The target is an N-acetyltransferase domain-containing protein from an unclassified member of Candidatus Bathyarchaeota.

Target sequence, possibly a single domain: MIQKTAEARRLRPYAPEGLMVLRGPGERYGEGSRWTLADGHGFAEVELMRGSESLRPGTLYVENLEVKREDRGMGHGEALFLRVQGFARNVGALWMQIDSERDAVGFWLRVGFEETGRTFYGGKVSMIKRVPGR

The site spans three stretches of strand and loop: Glu17 to Arg23, Ala38 to Phe43, and Glu66 to Lys68. The binder is a 120-residue nanobody with three binding loops, CDR1 to CDR3. Numbering runs sequentially along each chain and follows no antibody scheme.

Starting binder: QVQLQESGGGLVQAGGSLRLSCAASGRGFIVLLMAWFRQTPGKEREFVAAINADSSITLYADSVKGRLTISRGNAKNTVSLQMNVLKPDDTAVYYCAANIEGGGTANNYWGQGTQVTVSS

All structures and binding outcomes here are computed, not measured. Each variant alters the template, meaning the best binder so far, and is compared with it.

## Position 57

Is the Ile57 to Met variant predicted to lose affinity for the target?

Result: No, it gains predicted affinity. This CDR2 side chain trades contact with target Lys68 for Gly42, and the binder shifts. Its Trp110 reaches target Arg12, while its Phe47 leaves target Arg23. Unbranched, flexible methionine may settle more easily against the exposed backbone of a glycine. Met57 joins the template.

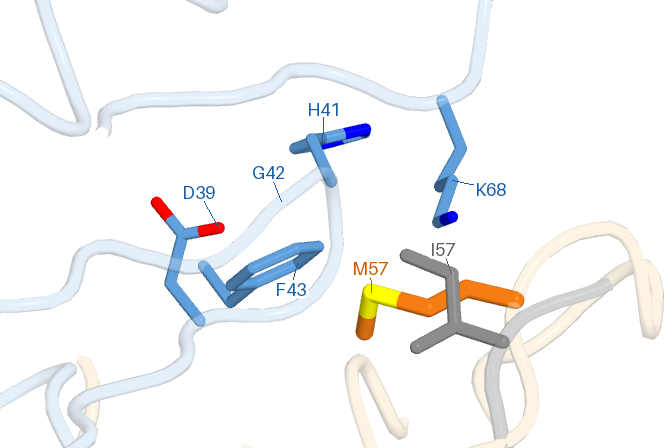
Ile57 to Met near target Gly42, Phe43 and Lys68, with the old side chain gray, the new one orange and target residues blue. The close-ups each come from a single predicted structure, whose polar contacts are dashed; only those that persist from model to model count as bonds in the text.

## Position 59

Does Leu59 to Met make the modelled binder stickier?

Result: No, it is predicted to be less sticky. Both versions of this CDR2 residue touch target Leu22 and Phe43, although the pose moves. The contacts leave the loss unexplained, but compact leucine may fit this greasy patch better.

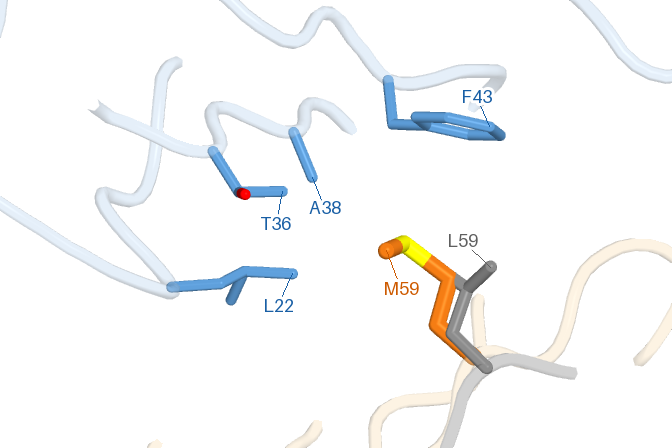
Leu59 to Met beside target Leu22 and Phe43.

## Positions 52, 53 and 59

Is there any predicted benefit from combining Asn52 to Leu, Ala53 to Lys and Leu59 to Met, all in CDR2?

Result: None, the set is a predicted liability. Leu52 gives up asparagine's hydrogen bond to the target's Gly40 backbone but touches Gly40, His41, Gly42 and Lys68. Position 53, previously unengaged, forms a backbone hydrogen bond with target Lys68, while binder Met57 loses target Gly42. Met59 keeps leucine's partners but was unfavorable alone, so it may be the burden here.

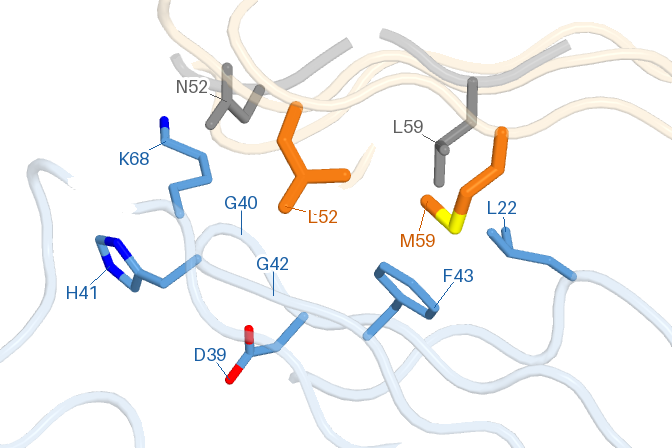
Asn52 to Leu and Leu59 to Met, with target Leu22, Gly40, His41, Phe43 and Lys68.

## Positions 59 and 99

Could Leu59 to Trp plus Asn99 to Lys cost the binder some of its modelled grip?

Result: Yes, the predicted grip loosens sharply, and no reliable complex emerges. In the template, Leu59 meets target Leu22 and Phe43, and Asn99 in CDR3 meets target Gly18. Tryptophan's bulk or lysine's charge could be responsible.

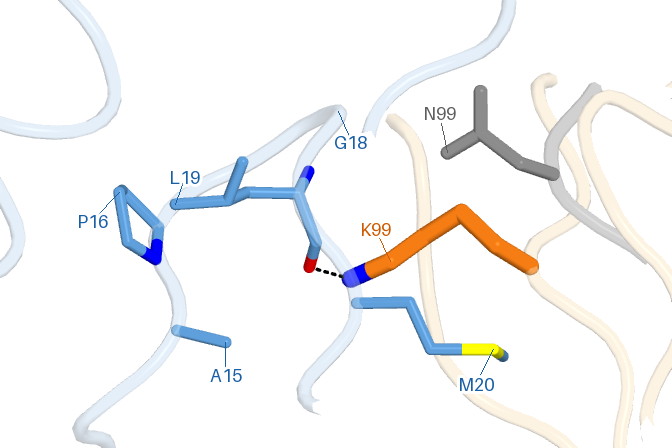
Asn99 to Lys near target Gly18, Leu19 and Met20.

## Positions 33 and 105

Do Leu33 to Phe and Thr105 to Lys compromise predicted binding relative to the template?

Result: Yes, predicted binding suffers. In CDR1, Phe33 extends leucine's contact with target Met20 to Ala38, Asp39 and Gly40. In CDR3, Lys105 turns a faint touch on target Glu17 into a salt bridge. But the binder moves, and its Asn52, Leu59 and Asn99 lose their links to target Gly40, Phe43 and Gly18, respectively. Those losses may outweigh the local gains.

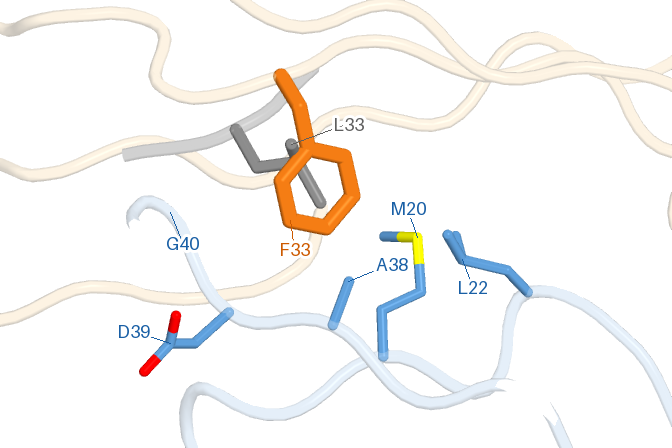
Leu33 to Phe near target Met20, Ala38, Asp39 and Gly40.

## Position 57 again

Does the Met57 to Ser variant lose affinity in the model?

Result: Yes, much predicted affinity is lost, and the binder's placement becomes uncertain. Small, polar serine probably cannot replace methionine's nonpolar contact at target Gly42.

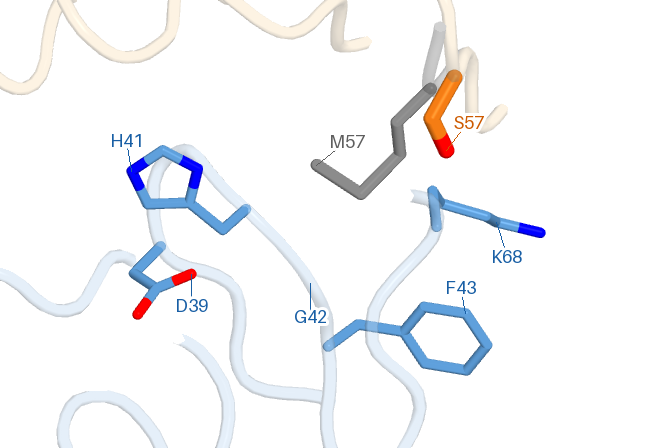
Met57 to Ser, laid onto the template's pose, near target Gly42, Phe43 and Lys68.

## Position 107

Is Asn107 to Tyr expected to make the binder stickier?

Result: No, it is predicted to be far less sticky, with no dependable binding arrangement. Asn107 only grazes target Glu17, so lost contact explains little. A large ring might crowd the interface or reshape CDR3.

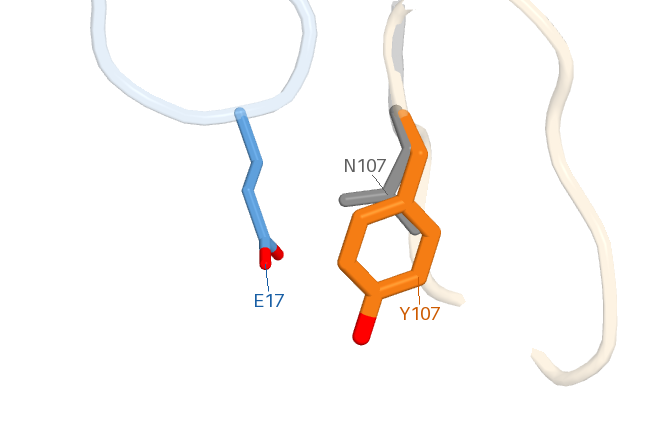
Asn107 to Tyr, laid onto the template's pose, beside target Glu17.

## Positions 33 and 56

Does the model see any benefit from Leu33 to Met with Ser56 to Glu?

Result: None, the pair is a severe predicted liability and yields no trustworthy complex. Leu33 rests on target Met20, and Ser56 in CDR2 brushes target Lys68. Glutamate might seem to suit that lysine, but target Glu70 is also nearby and could repel it. Neither change can be blamed individually.

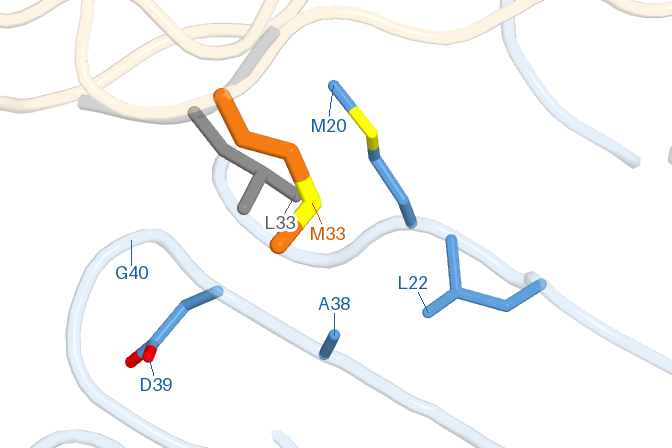
Leu33 to Met near target Met20, Leu22 and Ala38.

## Position 59 again

Could Leu59 to Pro weaken the binder's predicted grip?

Result: Yes, the modelled grip loosens drastically, leaving the pose unresolved. Proline lacks leucine's reach toward target Leu22 and Phe43. It also has no backbone NH and may distort the binder's strand.

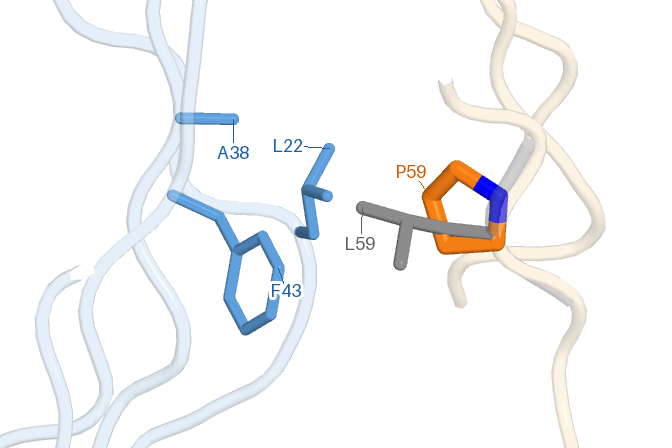
Leu59 to Pro beside target Leu22 and Phe43.

## Positions 52 and 99

Do Asn52 to Leu and Asn99 to Leu compromise binding in the model?

Result: No, they bring a large predicted improvement. Leu52 exchanges the hydrogen bond to target Gly40 for broader contact with Gly40, His41 and Lys68. Leu99 keeps target Gly18 and adds Asp39. As the pose shifts, binder Phe47 regains target Arg23, while binder Met57 and Trp110 leave target Gly42 and Arg12.

Leucine may cover these glycine-containing loops better than asparagine, which is costly to strip of water. Neither change is isolated, so they share the credit, and both enter the template.

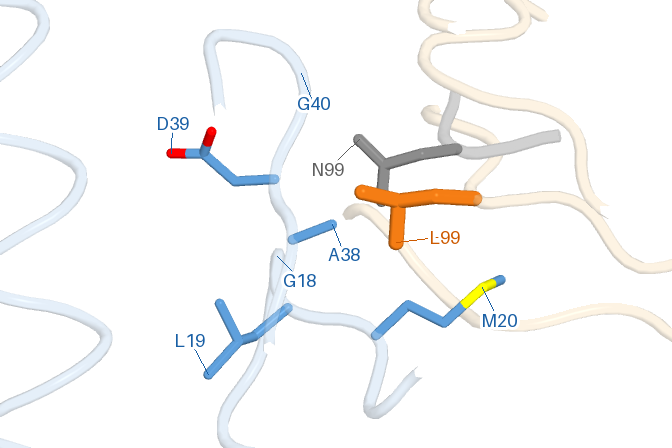
Asn99 to Leu near target Gly18, Leu19 and Asp39.

## Positions 59 and 99 again

Is the variant with Leu59 to Phe and Leu99 to Phe predicted to lose affinity?

Result: Yes, predicted affinity falls steeply, and no convincing pose remains. Leu59 had been touching target Phe43, and Leu99 target Gly18 and Asp39. Both positions stay hydrophobic, which suggests that size or shape is the problem at one or both.

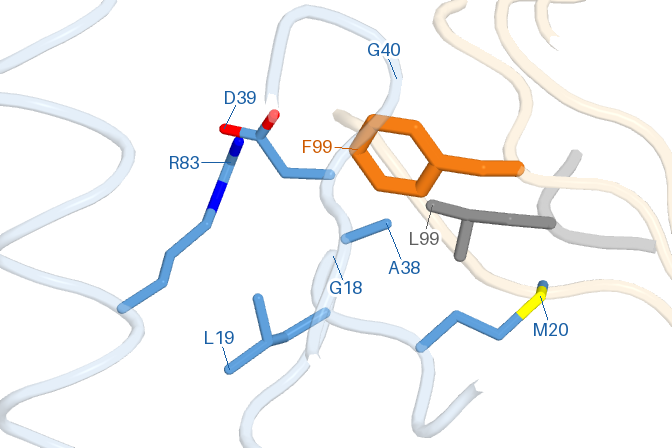
Leu99 to Phe near target Gly18, Met20 and Asp39.

## Position 50

Does Ala50 to Pro make the binder stickier in the model?

Result: No, it is predicted to be about equally sticky. This CDR2 residue keeps target Leu22 and adds Phe43. With a shift in pose, binder Leu33 gains target Ala38 and Asp39, binder Phe37 gains target Met20, and binder Asp54 escapes the like charge of target Glu70. These apparent gains bring no clear advantage, so Ala50 stays.

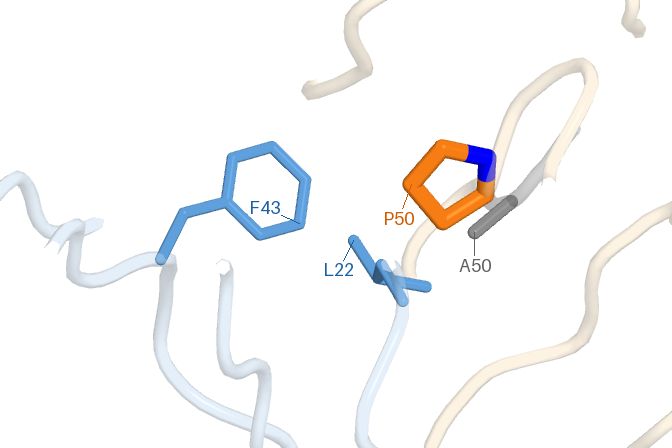
Ala50 to Pro beside target Leu22 and Phe43.

## Positions 32, 53 and 58

Is any binding benefit expected from Leu32 to Glu, Ala53 to Lys and Thr58 to Ile?

Result: Yes, a predicted benefit. Lys53 lies against target Gly40 and forms a backbone-to-backbone hydrogen bond with it, where alanine had no steady partner. In CDR1, Glu32 skims target Gly40 and His41, where leucine skimmed only Gly40. In CDR2, Ile58 loses threonine's faint contact with target Phe43.

Binder Leu33, Phe37 and Asp54 change contacts just as they did with Pro50, which brought no gain. That makes the Lys53 bond a plausible contributor, though no variant isolates it. All three changes enter the template.

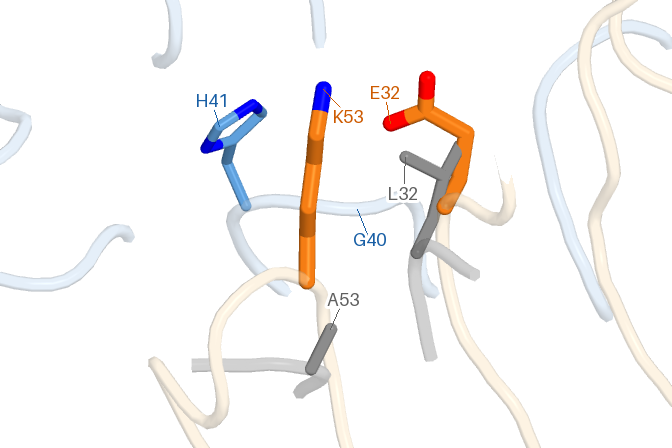
Ala53 to Lys and Leu32 to Glu beside target Gly40 and His41.

## Position 32

Could Glu32 to Tyr cost the binder some predicted grip?

Result: Yes, the modelled grip loosens. Tyrosine presses more firmly on target Gly40, but binder Lys53 loses both its contact and its hydrogen bond there, and binder Ser56 leaves target Lys68. The ring may compete with Lys53 for the same spot.

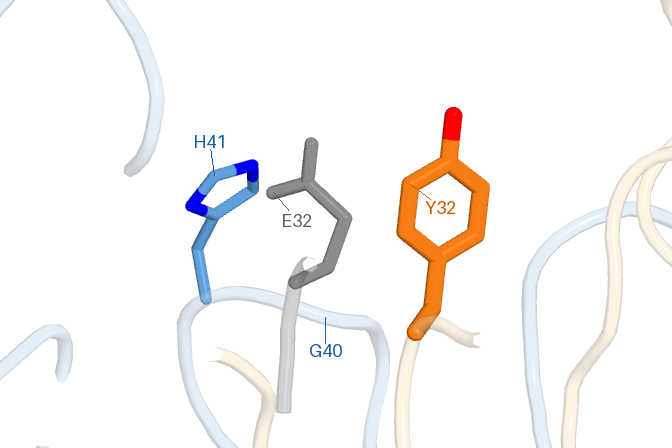
Glu32 to Tyr beside target Gly40 and His41.

## Positions 33, 52 and 56

Do Leu33 to Tyr, Leu52 to Ser and Ser56 to Asn compromise modelled binding?

Result: Yes, predicted binding suffers badly, and the model cannot place the binder reliably. In the template, Leu33 covers target Met20, Ala38 and Asp39, Leu52 covers target Gly40 to Gly42, and Ser56 meets target Lys68. Crowding by tyrosine or lost coverage with serine could be responsible, but the three effects cannot be separated.

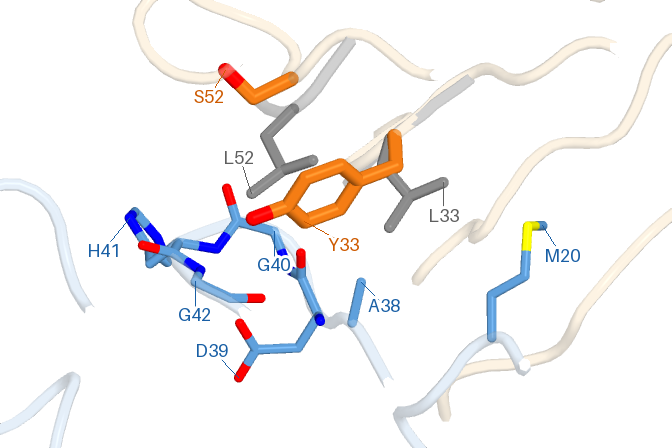
Leu33 to Tyr and Leu52 to Ser, laid onto the template's pose, near target Met20 and Ala38 to Gly42.

## Positions 32 and 56

Does the variant with Glu32 to Asp and Ser56 to Ala lose predicted affinity?

Result: No, predicted affinity is about preserved. Asp32 still grazes target Gly40, though no longer His41, and Ala56 keeps serine's contact with target Lys68. The serine hydroxyl therefore seems dispensable. The template stays as it is.

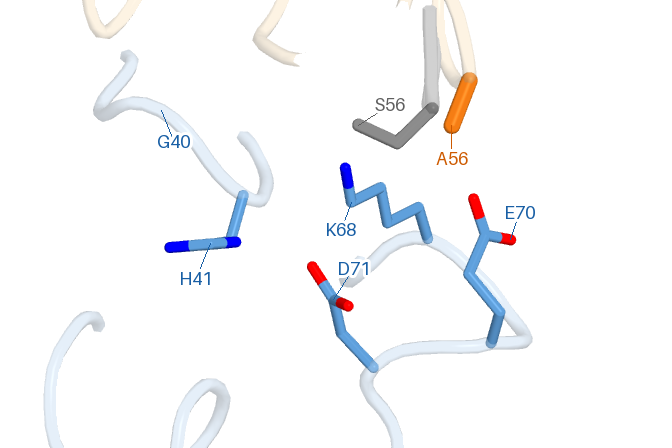
Ser56 to Ala near target Lys68 and Glu70.

## What this target wants

The best design carries Glu32, Leu52, Lys53, Met57, Ile58 and Leu99. It has a confidently modelled interface and is predicted to bind far better than the starting nanobody.

Final binder: QVQLQESGGGLVQAGGSLRLSCAASGRGFIVELMAWFRQTPGKEREFVAAILKDSSMILYADSVKGRLTISRGNAKNTVSLQMNVLKPDDTAVYYCAALIEGGGTANNYWGQGTQVTVSS

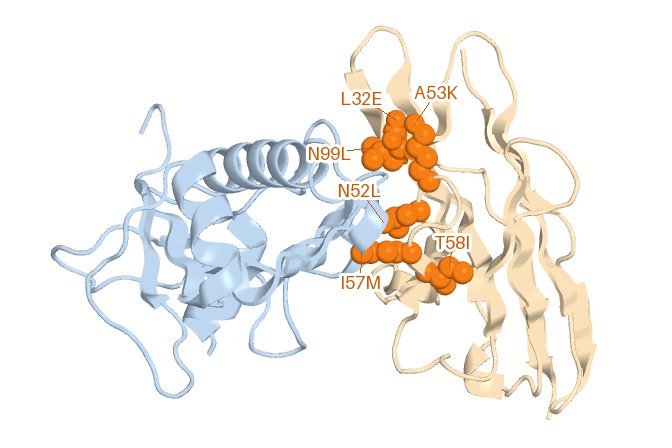
The final complex, with the target pale blue, the binder pale orange and the side chains that differ from the start as orange spheres.

The predictions favor nonpolar coverage of target Met20, Leu22 and Phe43, supplied by binder Leu33, Phe37, Phe47, Ala50, Leu59 and Ala97. They favor flexible methionine at binder position 57, which ends up against target Phe43 and Glu66 to Lys68. Leucines at 52 and 99, favored as a pair, cover the target's loops around Gly40 and Gly18.

Hydrogen bonds involving backbone complete the modelled interface, joining binder Lys53, Tyr60, Ala106 and Asn108 to target Gly40, Arg23, Gly18 and Leu19, respectively. An acidic residue at binder position 32 and a small one at 56 both appear acceptable.

The predictions argue against replacing the binder's Leu59, shrinking Met57 to serine, or putting tyrosine at 32 or 107. Aromatic rings at 33 and 99 are also suspect, though they appear only alongside other changes. Above all, the predictions favor side chains that add contact without dislodging their neighbors.